Biochemist: The target is an SRPBCC family protein from Actinomycetes: MSEILVEETVDRPIGAVWAVVSDVTGHRLPLTHVTTDPGEPGVGWRFAGVTALGPLRFTDSMVVTRWTPPSPERPDYAEYAVVKTGRLLSGWAEVTLESVAAARTTVRWREEIVVHPYALGRLAAPLTDRAVRAMFRRAVAEMLSRA

The starting design is a 94-residue minibinder: NDDDKPLTDEEVKELLKIIDIQFKVLKKLEKQTDDKELLSMIKAFKKILKIIKKFIDKFPKRRFKGFLIFILHVVQLFIFFVKEELEKKKKKKN

Co-folded model of the target and the binder:
């Protein structure tokens, strides 16, 4: 699956945007809930999206590889990154925040999703890519509206 | 992780049930839009559901469980998307 990119600029300070995008339990997708490791997020912290269709389910497991909240040393930048660790879904996601003004933040959300078996995923990709992209853009927009 | 497990008889039954429902909903939605891009995607998803149903009937214990559930989830998301688009047009018309 090709890389998905969503870039949005919102009229909110970076701290408010970070609070929303860094809360993985608030990433709302239809039919999906999130489970997490205990404690605070950071490198090595794991979480998963669990999607259900009636009694059928699949899991999208992830581990944090980078975690940089806004800080006094770098107040205009924040990021986190994850890699997917499941056998069904692999890939990565990267979220970066940059202040463009005191109350204005640009969010870049980059993600690559690879479904397995790879050959079957490639056959389905022309349709699944379009649906997943539309859903992803809507989810990011909804998330940012809560900032 | 469920992607390596074979389908149980109960899981096959549930997959076929979901496929049948999704196919019927897509047929209904096809009649409710003249949007060329939506129609193209609806027809393609209907074809995929027919292929999956035929494949499951012949090879019900294959190790494609995770992939099949993922595909049906994508079809369900597409159905939600089309229904929302039709509701937006309905509100603008009214």
């Amino acid at each position: 699956m090709s890389e998905i990119l969503v870039e949005e600029t919102v009229d909110r300070p970076i701290g408010a945007v970070w609070a929303v995008v860094s809360d993985v339990t608030g990433h709302r997708l239809p039919l999906t809930h999130v489970t997490t490791d205990p404690g605070e997020p950071g490198v090595g912290w794991r979480f998963a999206g669990v999607t259900a269709l009636g009694p059928l389910r699949f899991t999208d497991s992830m581990v944090v590889t980078r975690w940089t909240p806004p800080s006094p040393e770098r107040p205009d930048y924040a990021e986190y990154a994850v890699v997917k660790t499941g056998r069904l879904l692999s890939g990565w996601a990267e979220v970066t925040l940059e202040s463009v003004a005191a109350a204005r933040t640009t969010v870049r959300w980059r993600e690559e999703i690879v479904v397995h078996p790879y050959a079957l995923g490639r056959l389905a990709a022309p349709l699944t890519d379009r649906a997943v992209r539309a859903m992803f853009r809507r989810a990011v927009a909804e998330m940012l509206s809560r900032a | 992780n469920d992607d390596d497990k074979p389908l149980t008889d109960e899981e096959v039954k549930e997959l076929l049930k979901i496929i049948d429902i999704q196919f019927k909903v897509l047929k209904k939605l096809e009649k409710q839009t003249d949007d060329k891009e939506l129609l193209s995607m609806i027809k393609a998803f209907k074809k995929i559901l027919k292929i999956i149903k035929k494949f499951i009937d012949k090879f019900p214990k294959r190790r494609f469980k995770g992939f099949l559930i993922f595909i049906l989830h994508v079809v369900q998301l597409f159905i939600f998307f089309v229904k929302e688009e039709l509701e937006k047009k309905k509100k603008k018309k009214n």

Where do they meet?

Structural biologist: Every structure and outcome here is a model's prediction, with no measurement behind it. The site is largely hydrophobic. Binder helix 3 lies against target Pro30, Leu31, Phe58 and Val115, helix 1 meets the target strand residues Leu53 and Leu56, and helix 2 rests on the target helix around Leu127. Target Arg87 and Arg138 offer salt bridges.

Biochemist: What happens with Asp3→Tyr/Asp4→Pro/Glu14→Ala in the binder?

Structural biologist: The predicted effect is negative. In the N-terminal loop, position 3 moves from target Leu88 to Pro117, and Pro4 gives up the salt bridge to target Arg87. Ala14 keeps its helix 1 contacts. Binder Glu84 also loses its bridge to target Arg138, so lost charge pairing may contribute.

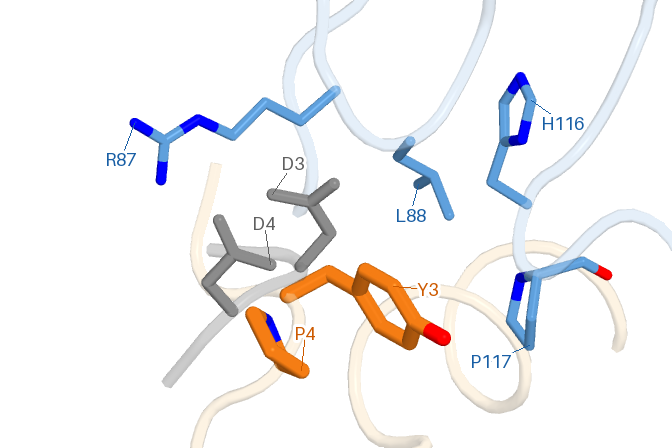
Asp3→Tyr/Asp4→Pro near target Arg87, Leu88 and Pro117, with old side chains gray, new ones orange and target residues blue. Only one of the repeated predictions is pictured each time, with dashes for its possible hydrogen bonds; only those that persist from model to model count as bonds in the text.

Biochemist: And His73→Tyr, in helix 3?

Structural biologist: That is computed to be strongly favorable. Histidine lies against target Leu31, Thr51 and Phe58. Tyrosine keeps a ring against the latter two and adds hydrogen bonds to target Thr32 and the Pro30 backbone, probably because its hydroxyl reaches farther. This mutant becomes the working design.

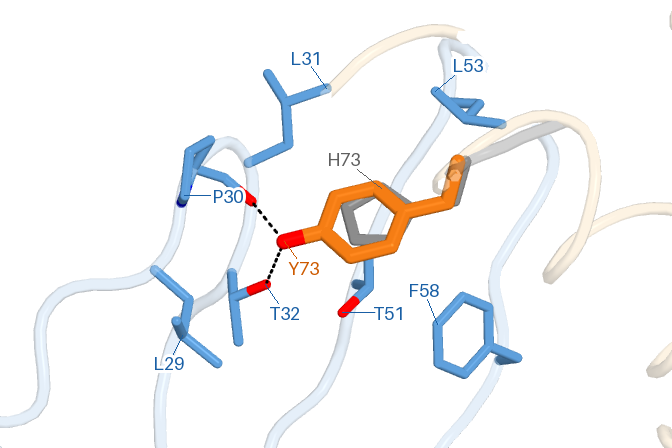
His73→Tyr among target Pro30, Thr32, Thr51 and Phe58.

Biochemist: What about Asn1→Asp/Asp3→Tyr/Val74→Leu?

Structural biologist: The calculation favors it, and all three substitutions join the working design. Position 1 only grazes the target. Asp3 touches target Phe58 and Leu88, whereas the broader tyrosine spans Arg87, Leu88, His116 and Pro117. In helix 3, position 74 shifts from target Thr128 to Val132, while binder Ser40 gains a hydrogen bond to target Arg130. No single substitution can take the credit.

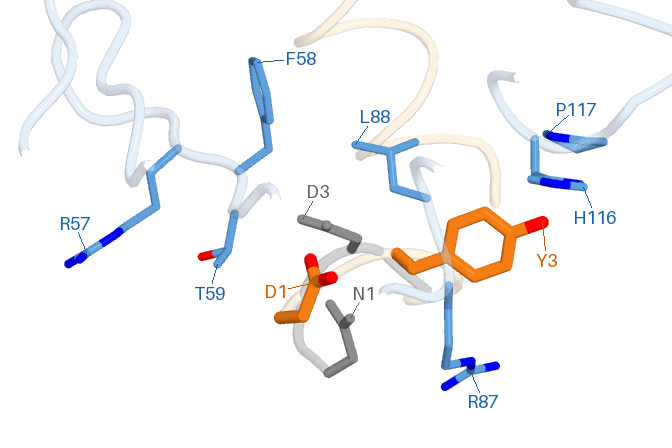
Asn1→Asp/Asp3→Tyr near target Arg87, Leu88, His116 and Pro117.

Biochemist: How does Ile71→Phe/Phe78→Met/Phe80→Tyr, all in helix 3, compare with that?

Structural biologist: It is computed to be unfavorable. Phe71 gains contact with target Ala124 and Thr128, and Tyr80 stays on target Pro30. Met78, however, loses the ring's hold on target Ala131 and Met135, which may outweigh the gain.

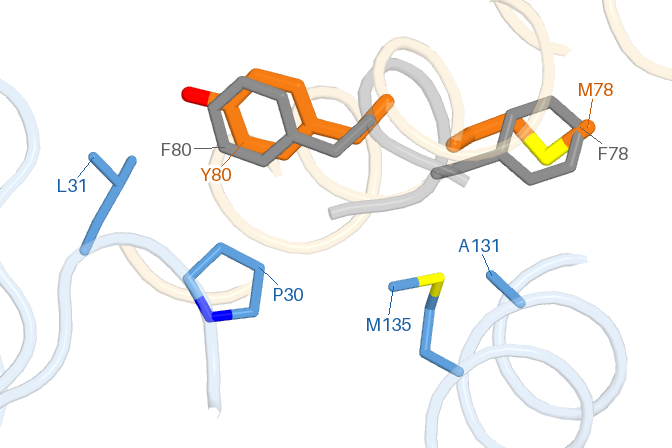
Phe78→Met/Phe80→Tyr with target Pro30, Ala131 and Met135.

Biochemist: And Ser40→Glu/Ile51→Asp/Leu72→Ile?

Structural biologist: The predicted effect is negative. Ile72 settles against target Leu53, but in helix 2, Glu40 loses the hydrogen bond to target Arg130 and Asp51 loses a faint contact with target Leu127. A carboxylate may be costly in those nonpolar surroundings.

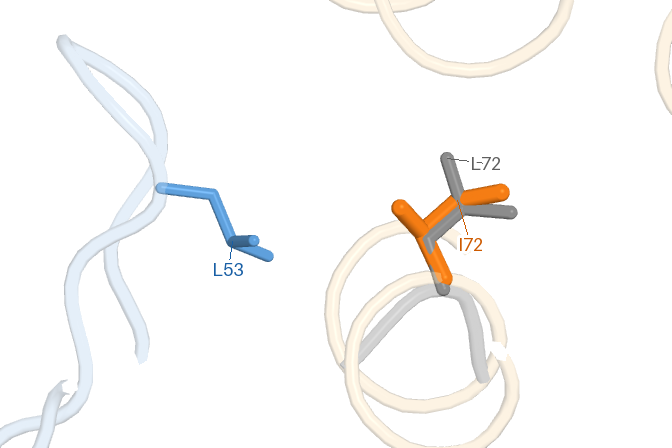
Leu72→Ile beside target Leu53.

Biochemist: What does Phe64→Tyr do, in the loop before helix 3?

Structural biologist: It is computed to be neutral and is not kept. Either ring rests on target Pro117 and Leu120, and the hydroxyl finds no target partner.

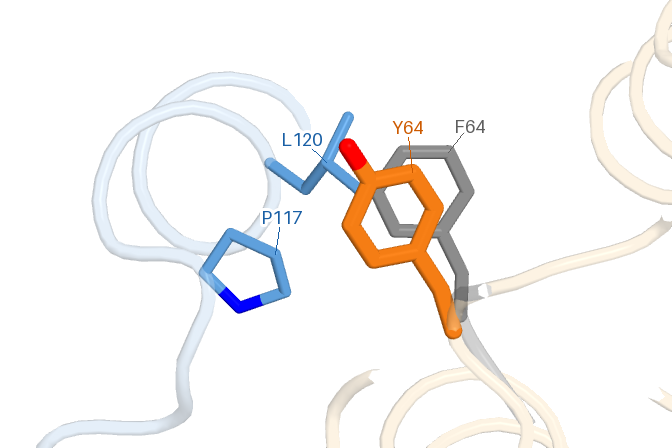
Phe64→Tyr beside target Pro117 and Leu120.

Biochemist: And Gln76→Phe, in helix 3?

Structural biologist: The calculation shows little preference, so glutamine stays. Position 76 moves from target Leu53 to Pro30 and Leu31, while binder Tyr73 trades target Leu31 for Leu53. The two seem mostly to exchange partners.

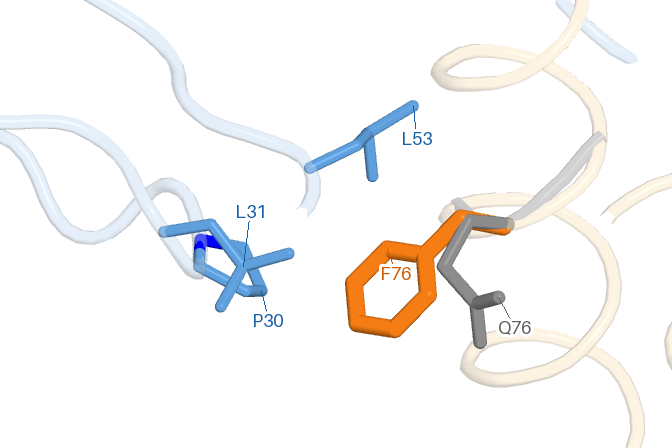
Gln76→Phe with target Pro30, Leu31 and Leu53.

Biochemist: How about Met41→Ile, in helix 2?

Structural biologist: It is strongly disfavored by the calculation. Methionine reaches target Arg130 and Ala131, while isoleucine meets only Leu127. Binder Ile48 and Phe78 also lose target Ala124 and Ala131, respectively. A shorter, β-branched side chain apparently disturbs the fit along this target helix.

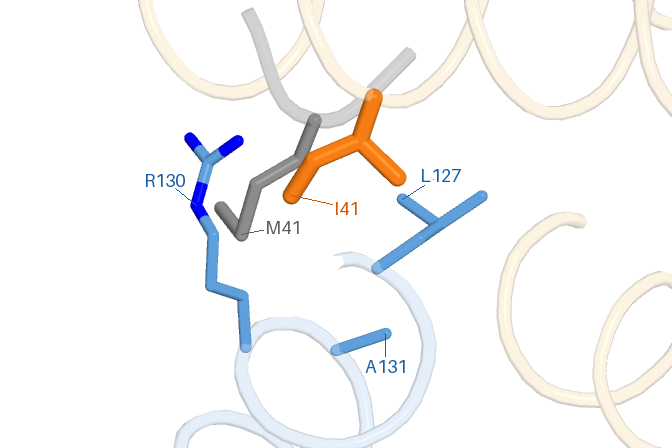
Met41→Ile with target Leu127, Arg130 and Ala131.

Biochemist: And Glu14→Ala/Ile69→Val/Leu74→Val?

Structural biologist: This mutant is computed to be unfavorable. Ala14 adds target Leu56, but Val69 loses target Arg57, and Val74 retreats from target Val132 to Thr128. Reduced reach from helix 3 is a plausible cause, though it is not isolated.

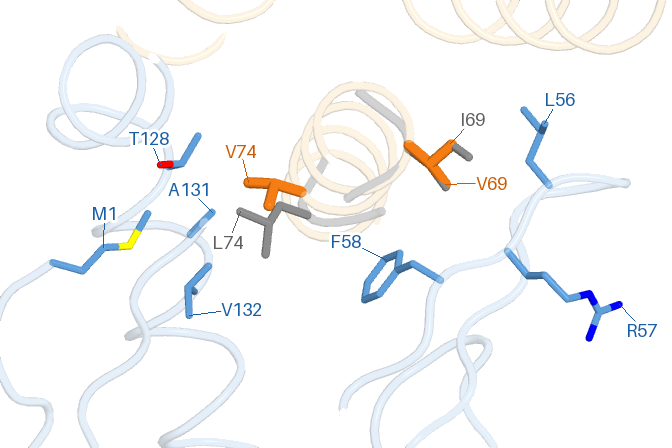
Ile69→Val/Leu74→Val with target Arg57, Phe58, Thr128 and Val132.

Biochemist: What about Phe64→Leu?

Structural biologist: The predicted effect is negligible, and phenylalanine stays. Leucine covers the same target Pro117 and Leu120, suggesting that this loop contact does not require an aromatic ring.

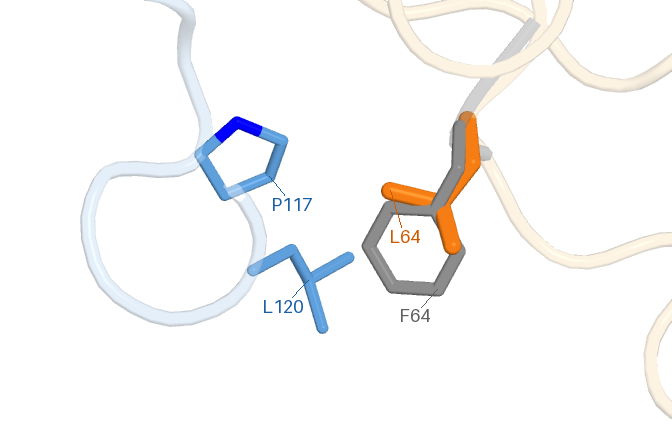
Phe64→Leu beside target Pro117 and Leu120.

Biochemist: How does Ala44→Leu/Tyr73→Gln/Leu74→Gln fare?

Structural biologist: Its predicted effect is strongly negative. Leu44, like alanine, meets target Leu127. Gln73 hydrogen-bonds to target Thr51 but forfeits the bonds to Pro30 and Thr32. Gln74 leaves target Val132 and only brushes Met135. Flexible amides probably suit this hydrophobic patch poorly.

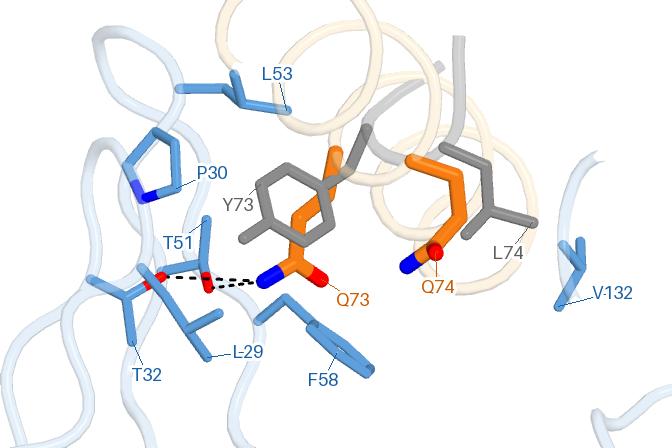
Tyr73→Gln/Leu74→Gln among target Pro30, Thr32, Thr51 and Val132.

Biochemist: And Tyr3→Asp/Phe67→Tyr/Tyr73→Phe?

Structural biologist: The calculation strongly disfavors it. Asp3 lets go of the target loops, while Tyr67, in helix 3, keeps its contacts and adds a hydrogen bond to the target Leu120 backbone. Phe73 still packs but cannot hydrogen-bond to target Pro30 or Thr32. That fits an important role for the Tyr73 hydroxyl, although the other substitutions may share the cost.

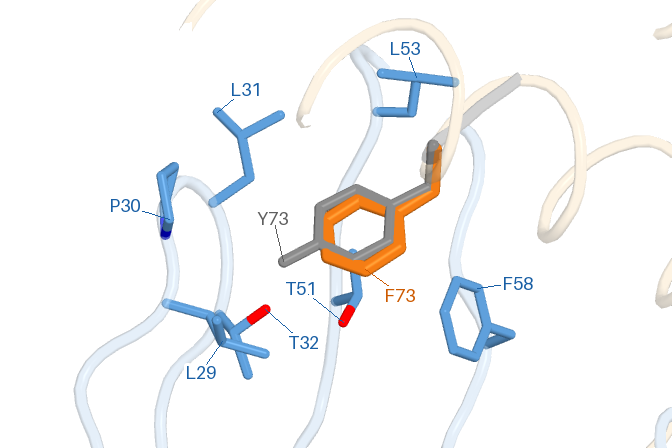
Tyr73→Phe among target Pro30, Leu31, Thr32 and Phe58.

Biochemist: What comes of Met41→Ala/Lys47→Arg/Phe81→Tyr?

Structural biologist: It is computed to be unfavorable. Ala41 loses target Arg130 and Ala131, and Arg47, also in helix 2, loses target Leu127. In helix 3, Phe81 lies against target Ala134, Met135 and Arg138, whereas tyrosine merely skims Arg138. All three withdraw from the same target helix, so any could contribute.

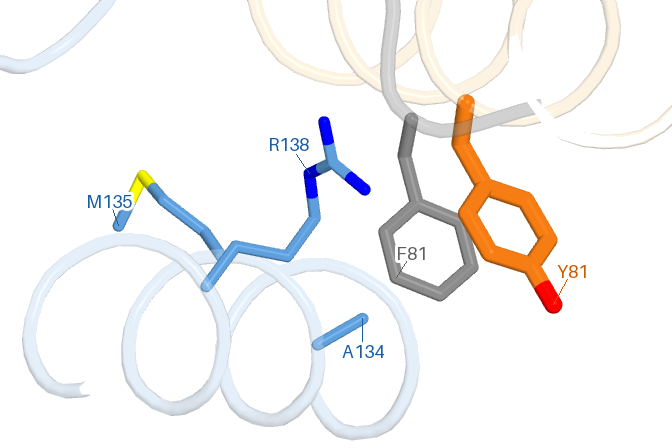
Phe81→Tyr with target Ala134, Met135 and Arg138.

Biochemist: And Ile18→Asn/Ile69→Asn/Lys88→Arg?

Structural biologist: The predicted effect is about neutral, and none is kept. Asn18 loses target Leu53, and its helix 1 neighbors Glu11 and Leu15 lose target Leu56. Asn69 exchanges contact with target Phe58 for a hydrogen bond to the Arg57 backbone, which may compensate. Arg88, like lysine, puts a positive charge near target Arg138.

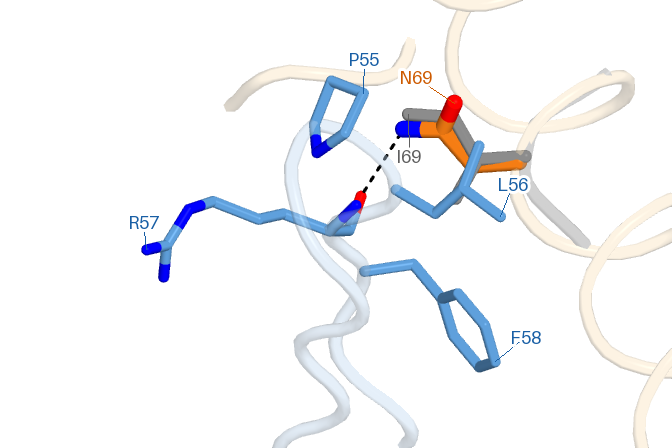
Ile69→Asn beside target Leu56, Arg57 and Phe58.

Biochemist: What about Pro6→Ala, in the N-terminal loop?

Structural biologist: The calculation is essentially indifferent, so proline stays. Neither residue makes lasting contact with the target.

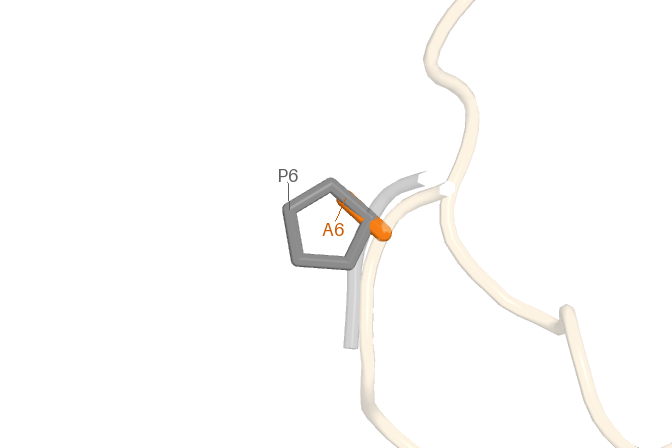
Pro6→Ala, with no target residue near enough to draw.

Biochemist: And Leu15→Ala, in helix 1?

Structural biologist: It is computed to be neutral and is not carried forward. Alanine loses most of leucine's contact with target Leu56, which suggests that this contact contributes little.

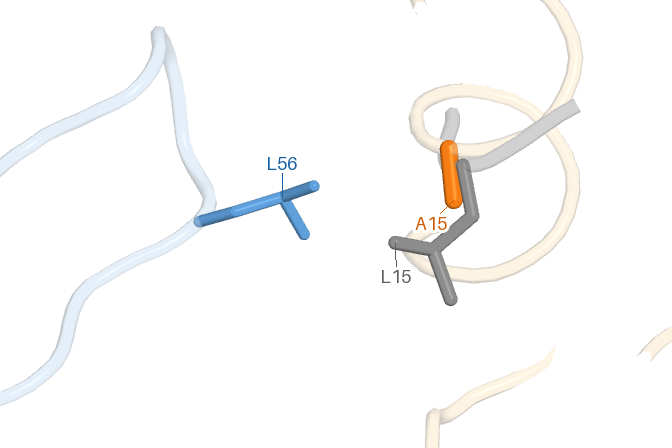
Leu15→Ala beside target Leu56.

Biochemist: How about Phe70→Tyr, in helix 3?

Structural biologist: The predicted effect is negative. The ring keeps target Phe58, Leu89 and Val115 but loses Met1, and binder Ser40 loses its hydrogen bond to target Arg130. The hydroxyl gains no target partner, so burying it among nonpolar side chains may be the penalty.

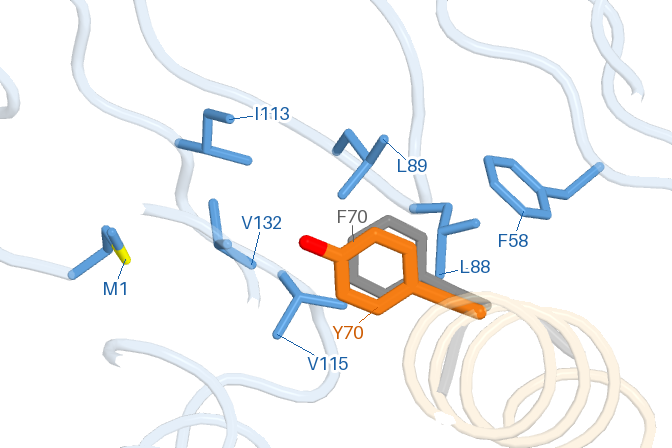
Phe70→Tyr among target Met1, Phe58, Leu89 and Val115.

Biochemist: And Phe67→Asn/Phe81→His/Glu84→Leu?

Structural biologist: That is computed to be strongly unfavorable. Asn67 hydrogen-bonds to the target Pro117 backbone but loses the ring's packing against Val115 and Pro117. His81 retains only target Met135, and Leu84 cannot form the salt bridge to target Arg138. Losses at both ends of helix 3 probably add up.

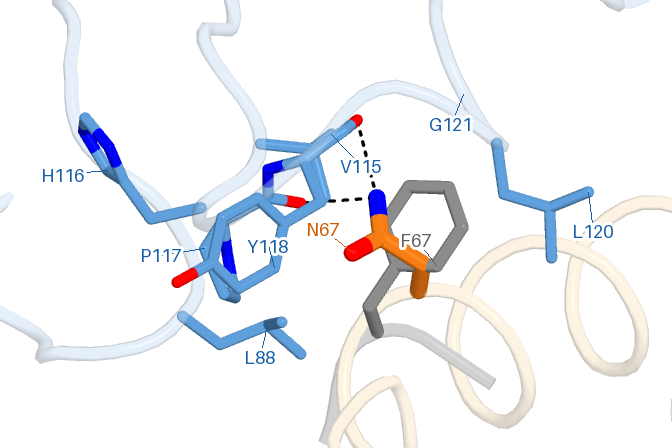
Phe67→Asn near target Val115, Pro117 and Leu120.

Biochemist: Which design comes out best overall?

Structural biologist: The working design carrying Asn1→Asp/Asp3→Tyr/His73→Tyr/Val74→Leu. The calculation strongly favors it over the start, and its interface is predicted with confidence.

Its sequence is: DDYDKPLTDEEVKELLKIIDIQFKVLKKLEKQTDDKELLSMIKAFKKILKIIKKFIDKFPKRRFKGFLIFILYLVQLFIFFVKEELEKKKKKKN

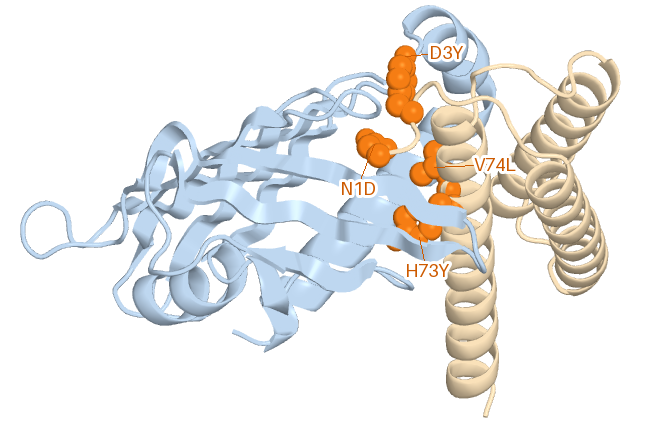
The final complex, with the target pale blue, the binder pale orange and side chains that differ from the start as orange spheres.

Biochemist: So what does this target want from a binder?

Structural biologist: The predictions favor a hydrophobic helix 3 face with a well-placed polar group: Tyr73, whose ring meets target Phe58 while it hydrogen-bonds to target Pro30 and Thr32. Single substitutions also support phenylalanine at binder position 70 and long, unbranched methionine at 41.

Evidence from combined substitutions is less direct, but favors binder rings at 3 and 67 against the target loops, Leu74, Phe78 and Phe81 against the target helix, and acids at 4 and 84 facing target arginines. Binder positions 6, 15, 64 and 76 tolerate the replacements tried.

The predictions argue against a short, branched residue at 41, an unpaired hydroxyl at 70, and swapping the main helix 3 rings for smaller polar side chains, even when those offer a new hydrogen bond.